The target is a bacterial DUF3256 family protein, possibly a single domain of it: MKKTLFVIGMLLCGLSLYAQDMKTLFIAMPDSVAPLLTKVNREDCVDFLASNMKAEVKNRFGKVSELKRLTDDYLFLQTTGSSSMEIKLLPLNDSVKVICVVNTVCGPACDSEVRFYNTDWQQLAKEDFIQLPSVGAFYLPVDTLTDEAYAAIREKADMELVKATLSEDKPIISFTYTTPDYLAKTEREKLVVYIRKEPVVYEWKGGKYNDVSLK

The starting design is a 71-residue minibinder: SGGFSSPQGRRISQAQMDLKAKIVDVHNKFIASLEKELAKDPGNEDIKAEIQKIADYATEHKQIIEFTSKL

Predicted structure:
């Protein structure tokens, strides 16, 4: 009886230490991950959503941030009017999870950065979890040696802008090529004929994101 | 050798700062492109409004970068 109760207590404590959800991770997040929000800001956001209220807080910059979505494994934070953070909690194996953080900045063209952390918020090597798409993955096949129109318009599309988005409902990350968005209309129309219409999509499986896009 | 921040003094990741700086550069290129279009049609209020909107985004990002570098 006494030994059995002790063993059960240890197992329950161990499970409690490893069974984290997005709410707990968001509150415990180091300021360096979302430097415009204080811990009090993050706590208030969670409390507001728990009360079915809009989770708006005044950030350190004096502007409004909003936690727009929070689930057990996903969040969407509007950091400023033109920047956002998405976070997905993903299984590395049966007992260990990894955190994927996507920061996006827009205006109007968007670009994103993708980072991975363990549940102690220590940064992990991105290369262990994803091979990010090259810009070529967004283009239709073209003979770059003979298509002069392609060569001319690609010269104007000299910045590589890619928006990454997570999904609340699916363990996917989607990539959208946004470089055309900073071109004037005439140049944008010339460029988009060379761009694939299908999104570039990766699915989390076997502890990493795997490219599942249609080719 | 003493001109860089300690790891404990960083308020925002270098990648987040680089992302915002990249978007400021994009805004500047887009404004330059729109100014060329405006020169062809100097009374175009839609182009003027777009230039101002993008300039406001760029200003906000620069202010955030400066603010967070001081945290």
């Amino acid at each position: 009886m006494k030994k059995t109760l002790f063993v059960i207590g240890m197992l329950l404590c161990g499970l409690s230490l490893y069974a984290q959800d997005m709410k707990t991770l968001f509150i415990a997040m180091p300021d360096s991950v979302a430097p415009l929000l204080t811990k009090v800001n993050r706590e208030d956001c969670v409390d507001f959503l728990a009360s079915n209220m809009k989770a708006e807080v005044k950030n350190r910059f004096g502007k409004v941030s909003e936690l727009k979505r929070l689930t057990d494994d996903y969040l969407f934070l509007q950091t400023t009017g033109s920047s956002s953070m998405e976070i997905k909690l993903l299984p590395l194996n049966d007992s260990v999870k990894v955190i994927c953080v996507v920061n996006t900045v827009c205006g109007p063209a968007c670009d994103s950065e993708v980072r991975f952390y363990n549940t102690d918020w220590q940064q992990l090597a991105k290369e262990d979890f994803i091979q990010l798409p090259s810009v070529g993955a967004f283009y239709l096949p073209v003979d770059t040696l003979t298509d002069e129109a392609y060569a001319a318009i690609r010269e104007k599309a000299d910045m590589e802008l890619v928006k990454a988005t997570l999904s609340e409902d699916k363990p996917i990350i989607s990539f959208t090529y946004t470089t055309p968005d900073y071109l004037a209309k005439t140049e944008r129309e010339k460029l988009v004929v060379y761009i694939r219409k299908e999104p570039v999509v990766y699915e989390w499986k076997g502890g990493k994101y795997n490219d599942v896009s249609l080719k | 050798s003493g001109g860089f921040s300690s790891p404990q003094g960083r308020r925002i990741s270098q990648a987040q700062m680089d992302l915002k700086a990249k978007i400021v550069d994009v805004h500047n290129k887009f404004i330059a492109s729109l100014e060329k279009e405006l020169a062809k049609d100097p009374g175009n209020e839609d182009i003027k409004a777009e230039i101002q909107k993008i300039a406001d985004y760029a200003t906000e990002h620069k202010q955030i970068i400066e603010f967070t570098s001081k945290l």

Two binder helices cover the site. Helix 1 runs across target strand residues Asn103, Val105 and Asp111 toward Met159, Leu161 and Tyr182. Helix 2 meets target Ser82 and a largely nonpolar patch around Leu36 and Phe61, and both helices touch the target's Gly107–Pro108 loop. All structures here, and every gain, loss or tie, are computed rather than measured.

## Candidate 1: Gln63→Ile

Gln63, on binder helix 2, rests against target Phe61. When Gln63→Ile is introduced into the parent (the best design so far, here the starting one), predicted binding declines sharply. No reliable pose emerges, so contacts cannot explain the loss, though a branched, nonpolar side chain may suit this spot poorly. The parent stays.

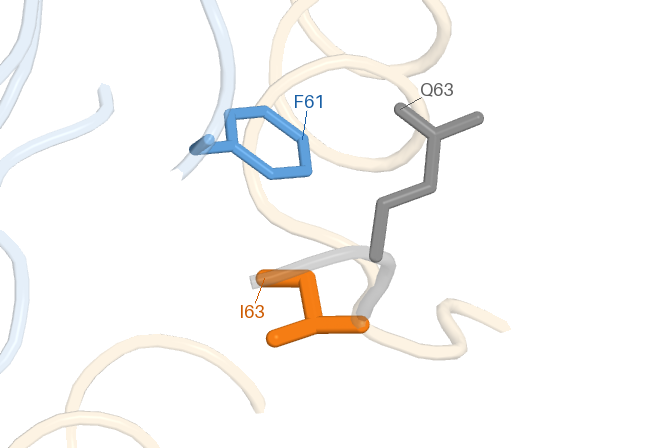
Gln63→Ile beside target Phe61, overlaid on the parent's pose, with the old side chain gray, the new one orange and target residues blue. In every panel, a dashed line is a polar contact in that particular model; the text counts only contacts that most of the models share.

## Candidate 2: Ile12→Phe

Ile12, early in binder helix 1, touches target Pro35. Relative to the parent, Ile12→Phe seems to leave predicted complex formation unaffected. The ring lies against target Ser32 and Tyr117 instead, probably trading one contact surface for a comparable one. Ile12 is retained.

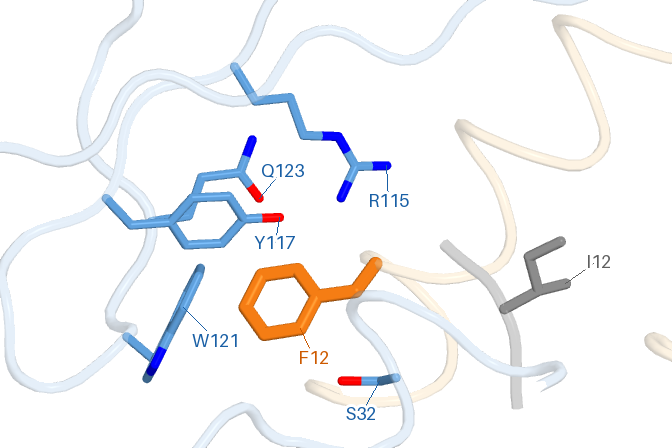
Ile12→Phe with target Ser32, Arg115, Tyr117, Trp121 and Gln123, the parent overlaid on the new pose.

## Candidate 3: Arg11→Gly/Phe67→Leu

Binder Arg11 only grazes target Ser32 and Pro35, while Phe67 on helix 2 sits against target Leu36, Arg60 and Phe61. In silico, this candidate's affinity declines relative to the parent. Its placement on the target is uncertain. Glycine could destabilize helix 1 and leucine offers less surface than phenylalanine, but this pair cannot separate the effects. Neither is kept.

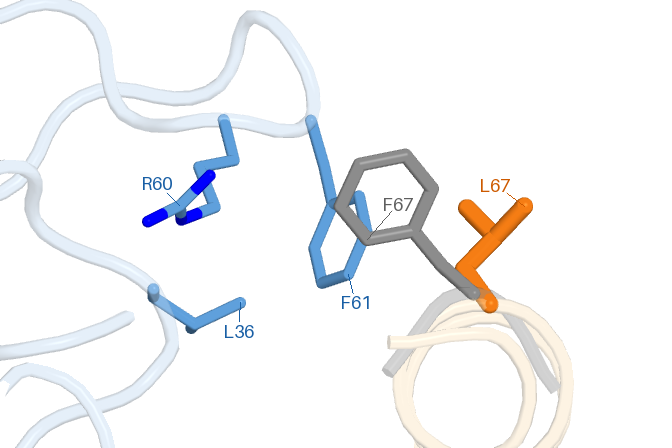
Phe67→Leu with target Leu36, Arg60 and Phe61.

## Candidate 4: His27→Ile/Thr68→Leu

His27 on binder helix 1 touches target Gly107 and hydrogen-bonds to its backbone, and Thr68 on helix 2 contacts target Leu36. Under His27→Ile/Thr68→Leu, the predicted affinity moves sharply upward.

Ile27 still covers target Gly107, without the hydrogen bond, and Leu68 meets target Pro35. Binder Leu19 loses its contact with target Thr104. Both new side chains are nonpolar and may be cheaper to bury, and leucine also suits a helix better than threonine, though neither mutation can be credited alone. This candidate becomes the parent.

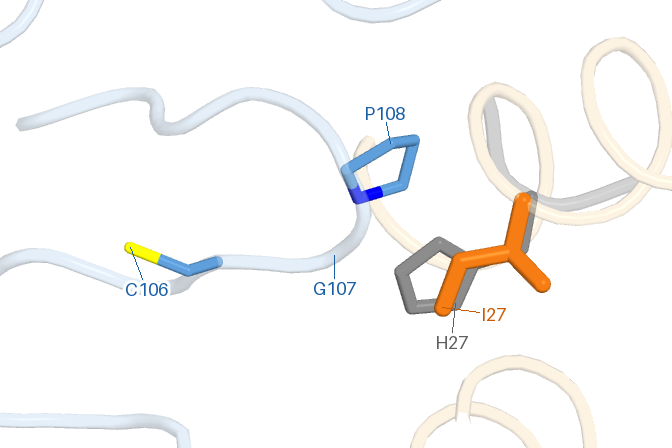
His27→Ile with target Cys106, Gly107 and Pro108.

## Candidate 5: Val26→Trp/Lys29→Phe

On binder helix 1, Val26 nestles among target Pro108, Met159, Leu161 and Tyr182. Binder Lys29 forms a salt bridge with target Asp158 and leans on Met159 and Tyr182. The model suggests that this variant binds much less strongly than the parent.

Trp26 loses target Pro108, Phe29 merely brushes target Lys156 and Tyr182, and binder His61 loses its hydrogen bond to target Ser82. Crowding at position 26 and the missing charge pair are both plausible causes. The pair is dropped.

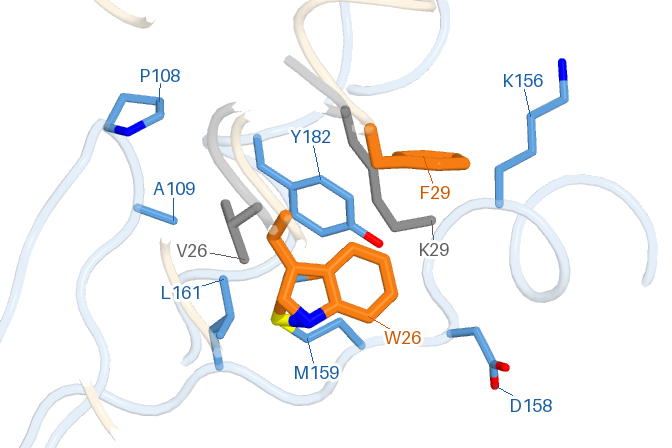
Val26→Trp/Lys29→Phe with target Pro108, Lys156, Asp158, Met159, Leu161 and Tyr182.

## Candidate 6: Gly2→Lys

Gly2, in the binder's N-terminal loop, makes a backbone hydrogen bond to target Ser32. As a variant of the parent, Gly2→Lys is predicted to be an equally effective binder. Lys2 finds no lasting partner, which suggests that the original bond contributes little. The parent is unchanged.

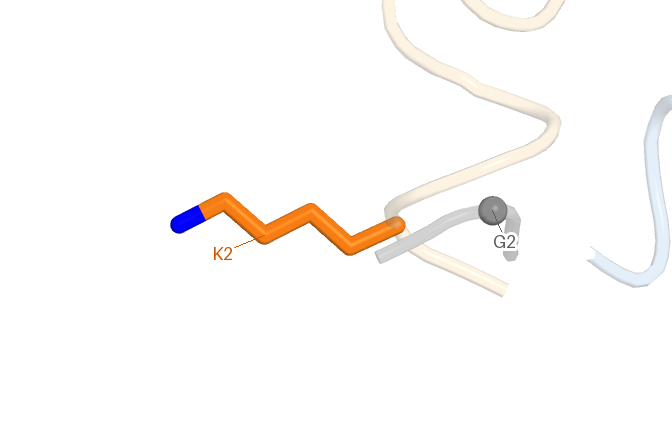
Gly2→Lys, the parent overlaid on the new pose, with no target residue near enough to draw.

## Candidate 7: Phe30→Trp

Phe30 on binder helix 1 contacts target Pro108 and Tyr182. When Phe30→Trp is introduced, modelled binding holds steady. Tryptophan keeps both partners. Binder Ile23 gains target Cys110, while binder Ile54 loses target Pro108 and binder His61 loses its hydrogen bond to target Ser82. These shifts may roughly cancel, and Phe30 stays.

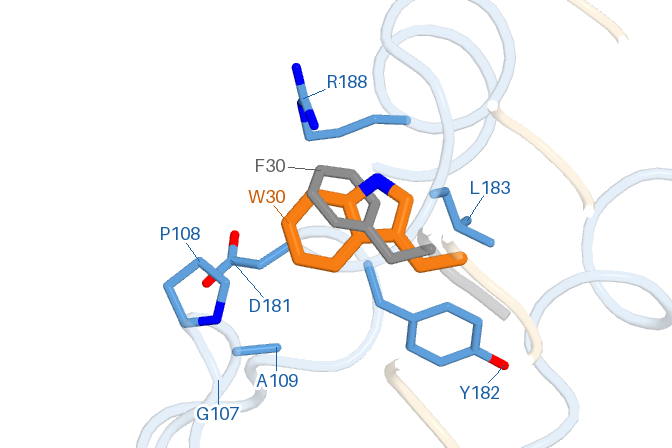
Phe30→Trp with nearby target residues, including Pro108, Tyr182 and Leu183.

## Candidate 8: Lys22→Trp/Ile64→Val

Lys22 on binder helix 1 forms a salt bridge with target Asp111, hydrogen-bonds to the target's Glu160 backbone and lies along its Met159 and Leu161. On helix 2, Ile64 touches target Leu36 and Phe61. Relative to the parent, the pair is predicted to strongly disfavor complex formation.

There is no dependable pose to inspect. Tryptophan cannot replace lysine's charge, which makes it the natural suspect, but the smaller valine may also cost some packing. Neither carries forward.

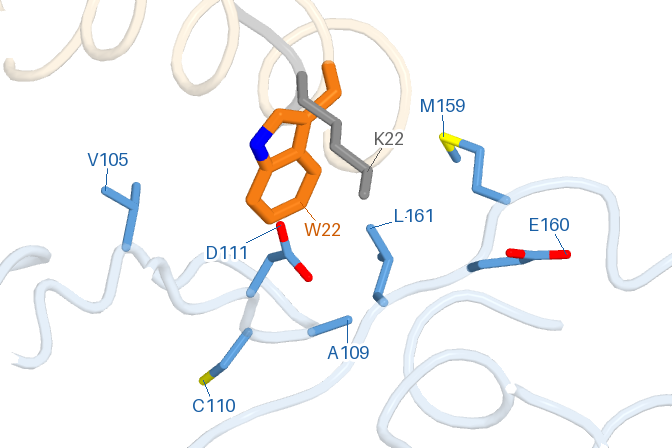
Lys22→Trp with nearby target residues, including Asp111, Met159, Glu160 and Leu161.

## Candidate 9: Ile23→Trp/Glu60→Thr

Ile23 on binder helix 1 sits on target Val105 and Cys106, while Glu60 on helix 2 only skims target Phe61, Lys63, Thr80 and Ser82. In silico, affinity falls far below the parent's.

Trp23 touches target Val105 and Thr60 touches target Thr80, but the whole binder shifts. Its Tyr57 gains target Val105, its Gln16 loses the hydrogen bond to the target's Val33 backbone, and its Leu19 leaves target Asn103 and Val105. The bulky indole may be displacing helix 1, although it is not tested alone. The parent stands.

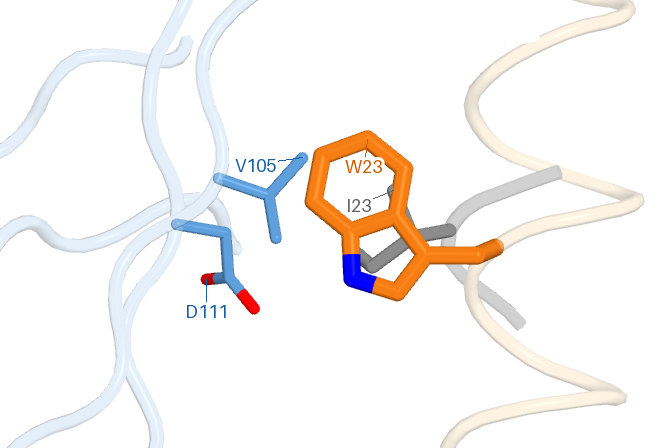
Ile23→Trp with target Val105 and Asp111, the parent overlaid on the new pose.

## Candidate 10: Ser13→Leu

Ser13 on binder helix 1 has no consistent contact with the target. Under Ser13→Leu, the computed affinity moves upward. Leucine reaches target Pro35, whose ring offers a nonpolar surface. That added packing, perhaps helped by leucine's greater helix propensity, is the likely reason. This candidate is the new parent.

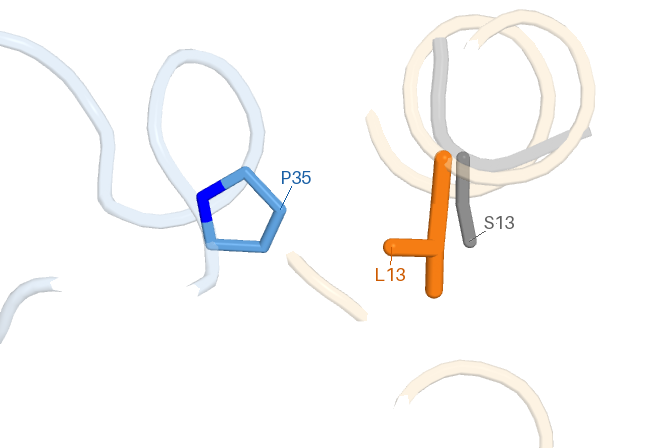
Ser13→Leu with target Pro35.

## Candidate 11: Ile23→Arg

In this parent, binder Ile23 rests on target Val105. The Ile23→Arg variant is expected to bind much less strongly than the parent.

Arginine keeps target Val105, adds Cys106, Ala109 and Cys110, and hydrogen-bonds to the Ala109 backbone. Binder Glu60 also gains a hydrogen bond to target Thr80. These added contacts do not explain the loss. Possibly, fitting a long, charged side chain here and stripping its water costs more than they repay. Ile23 stays.

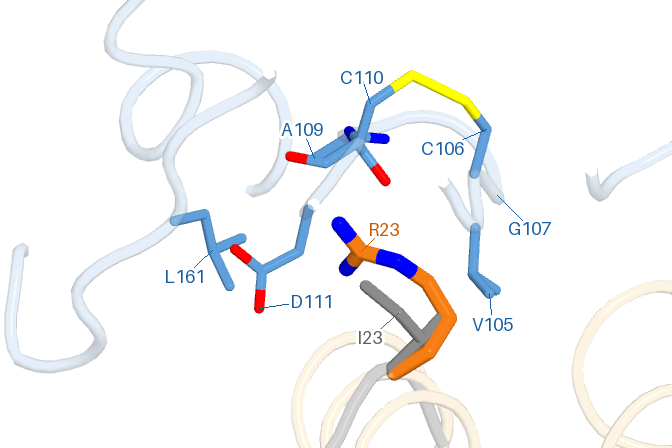
Ile23→Arg with nearby target residues, including Val105, Cys106, Ala109 and Cys110.

## Candidate 12: Leu13→Ile/Ile64→Leu

Binder Leu13 touches target Pro35, and binder Ile64 touches target Phe61. This variant is modelled as an equally effective binder. Ile13 contacts target Ser32 and Pro35, while Leu64 spreads over target Leu36, Phe61 and Thr80. Both swaps preserve size and nonpolar character, which may matter more here than branching. Neither is adopted.

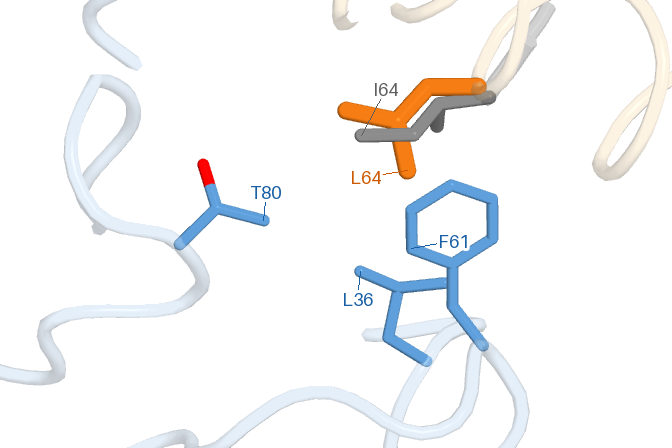
Ile64→Leu with target Leu36, Phe61 and Thr80.

## Candidate 13: Phe67→Leu

Binder Phe67 lies against target Leu36, Arg60 and Phe61. When Phe67→Leu is introduced alone, predicted binding holds steady.

Leu67 gives up target Leu36, but its neighbors appear to compensate: binder Ile64, Glu60 and Leu71 pick up target Leu36, Phe61 and Arg60, respectively. This points toward Arg11→Gly as the liability in candidate 3, although the parent was different there. Phe67 is retained.

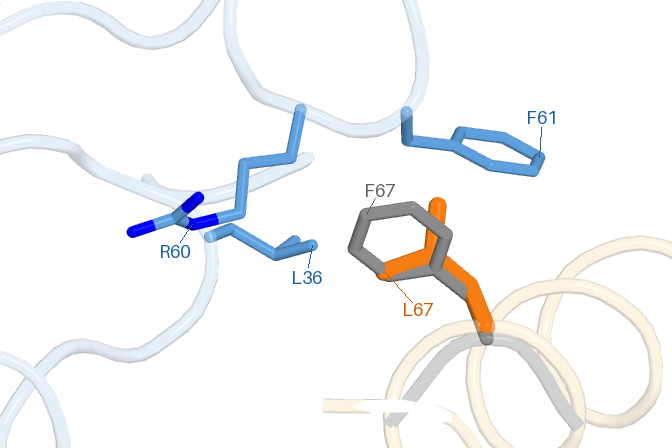
Phe67→Leu beside target Leu36, Arg60 and Phe61.

## Candidate 14: Gln63→Trp

Binder Gln63 still leans on target Phe61. Relative to the parent, Gln63→Trp seems to strongly disfavor complex formation in the model. No trustworthy pose results, so the structural cause is unknown. Isoleucine and tryptophan differ greatly in shape yet fare alike, hinting that glutamine's polarity or flexibility matters. The mutation is dropped.

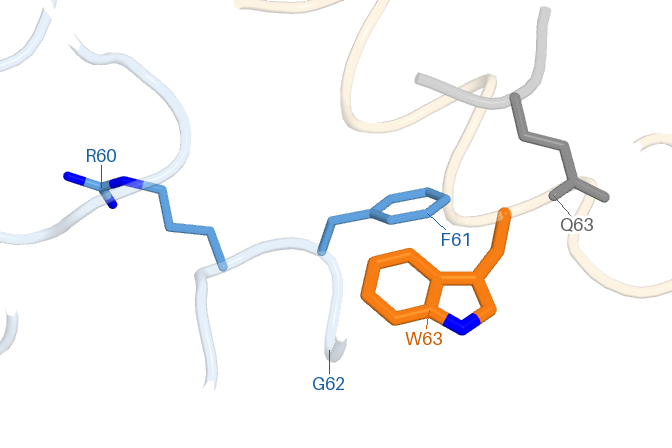
Gln63→Trp overlaid on the parent's pose, with target Arg60, Phe61 and Gly62.

## Candidate 15: Ile23→Tyr/Val26→Ile

Binder Ile23 contacts target Val105, and Val26, a helical turn along, contacts target Met159, Leu161 and Tyr182. In silico, this candidate's affinity drops steeply relative to the parent.

Tyr23 makes broad contact, including hydrogen bonds to target Tyr182 and the backbone of target Gly107 and Ala109. Binder Ile12 gains target Ser32, and binder Glu60 bonds to target Ser82. However, Ile26 loses target Tyr182, binder Leu19 loses target Asp111 and Ser112, and binder Lys22 no longer packs against Asp111. A large residue at 23 again seems to fit poorly, though Ile26 may contribute. Neither is kept.

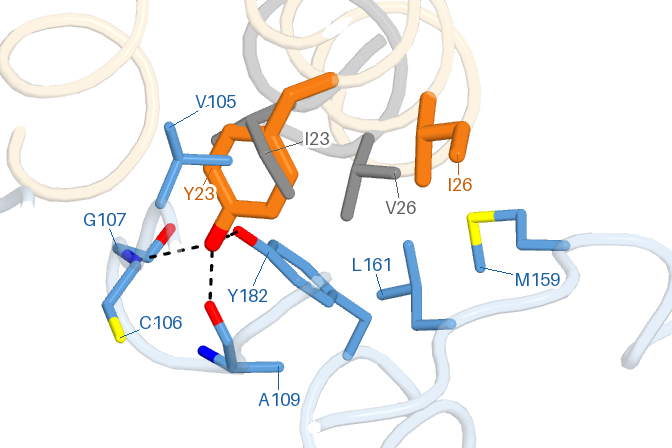
Ile23→Tyr/Val26→Ile with target Val105, Gly107, Ala109, Met159, Leu161 and Tyr182.

## Candidate 16: Phe30→Val

Binder Phe30 now touches target Pro108, Tyr182 and Leu183. Under Phe30→Val, the predicted affinity does not move appreciably. Valine holds the first two partners, binder Ile27 gains target Pro108, and binder Lys29 loses target Tyr182. An aromatic ring appears unnecessary here. The parent is unchanged.

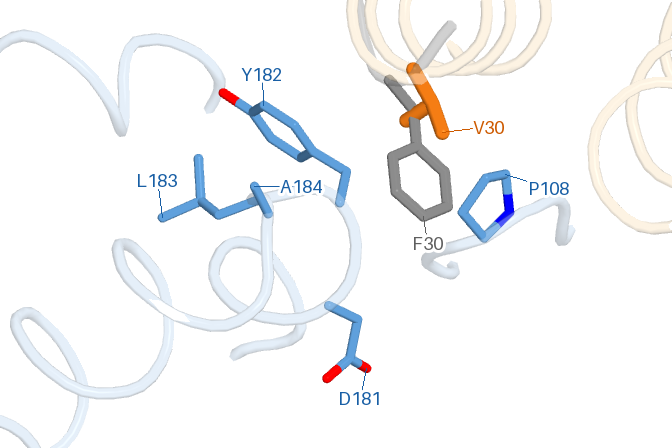
Phe30→Val with target Pro108, Asp181, Tyr182, Leu183 and Ala184.

## Candidate 17: Phe4→Asp/Phe30→Tyr

Phe4, in the binder's N-terminal loop, touches target Asp31, Ser32, Pro35 and Arg60, while binder Phe30 meets target Pro108, Tyr182 and Leu183. The variant is predicted to bind about as strongly as the parent.

Asp4 keeps only target Ser32, now with a hydrogen bond, and Tyr30 preserves the old ring's contacts. Binder Ile12 and Leu13 both gain target Ser32, and Ile12 loses target Val33. The new contacts may offset the lost aromatic packing. Neither mutation carries forward.

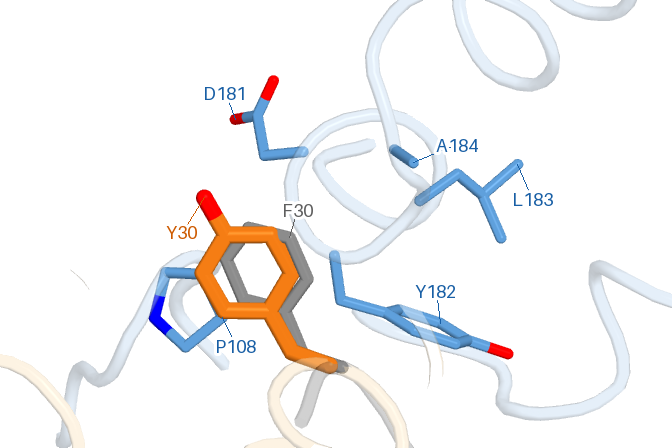
Phe30→Tyr with target Pro108, Asp181, Tyr182, Leu183 and Ala184.

## Candidate 18: Phe30→Tyr

Here binder Phe30, against target Pro108, Tyr182 and Leu183, changes alone. As a variant of the parent, Phe30→Tyr is computed to be an equally effective binder. Tyrosine retains target Pro108 and Tyr182, with no evident benefit from its hydroxyl. This suggests that Phe4→Asp is also roughly neutral. The parent stays.

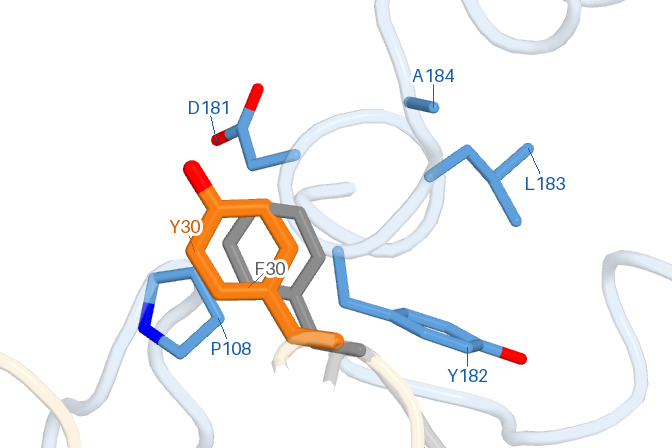
Phe30→Tyr beside target Pro108, Tyr182 and Leu183.

## What this target wants

The best design overall is candidate 10, which carries Ser13→Leu/His27→Ile/Thr68→Leu and is predicted to bind far better than the start: SGGFSSPQGRRILQAQMDLKAKIVDVINKFIASLEKELAKDPGNEDIKAEIQKIADYATEHKQIIEFLSKL

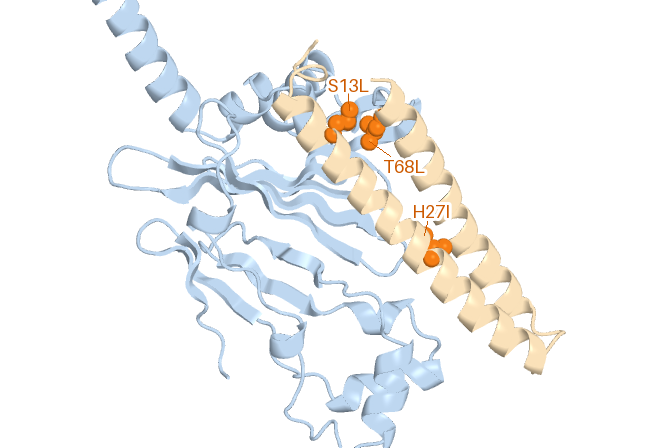
The whole final complex, with the target pale blue, the binder pale orange and the side chains that differ from the start as orange spheres.

The predictions favor medium-sized aliphatic side chains at binder positions 13 and 68, against target Pro35, and at 27, over target Gly107. The evidence for 27 and 68 comes only as a pair. In the middle of helix 1, they favor compact nonpolar residues: Leu19 and Ile23 on target Val105, and Val26 against target Met159, Leu161 and Tyr182.

Polar contacts surround this core. Binder Lys22 and Lys29 pair with target Asp111 and Asp158, respectively, and the double mutants that replace either with an aromatic rank much lower. Binder Gln16 and His61 hydrogen-bond to the target backbone at Val33 and Cys106, though neither is varied. Against target Phe61, the predictions favor keeping binder Gln63, with nonpolar residues at 64 and 67, where leucine is also tolerated.

Binder position 30 accepts Phe, Trp, Tyr or Val, and positions 2, 4 and 12 tolerate the changes tried. The predictions argue against large or charged residues at 23, Ile or Trp at 63, and, less certainly, extra bulk at 26 or glycine at 11. They favor a side chain that fits over one that simply touches more of the target.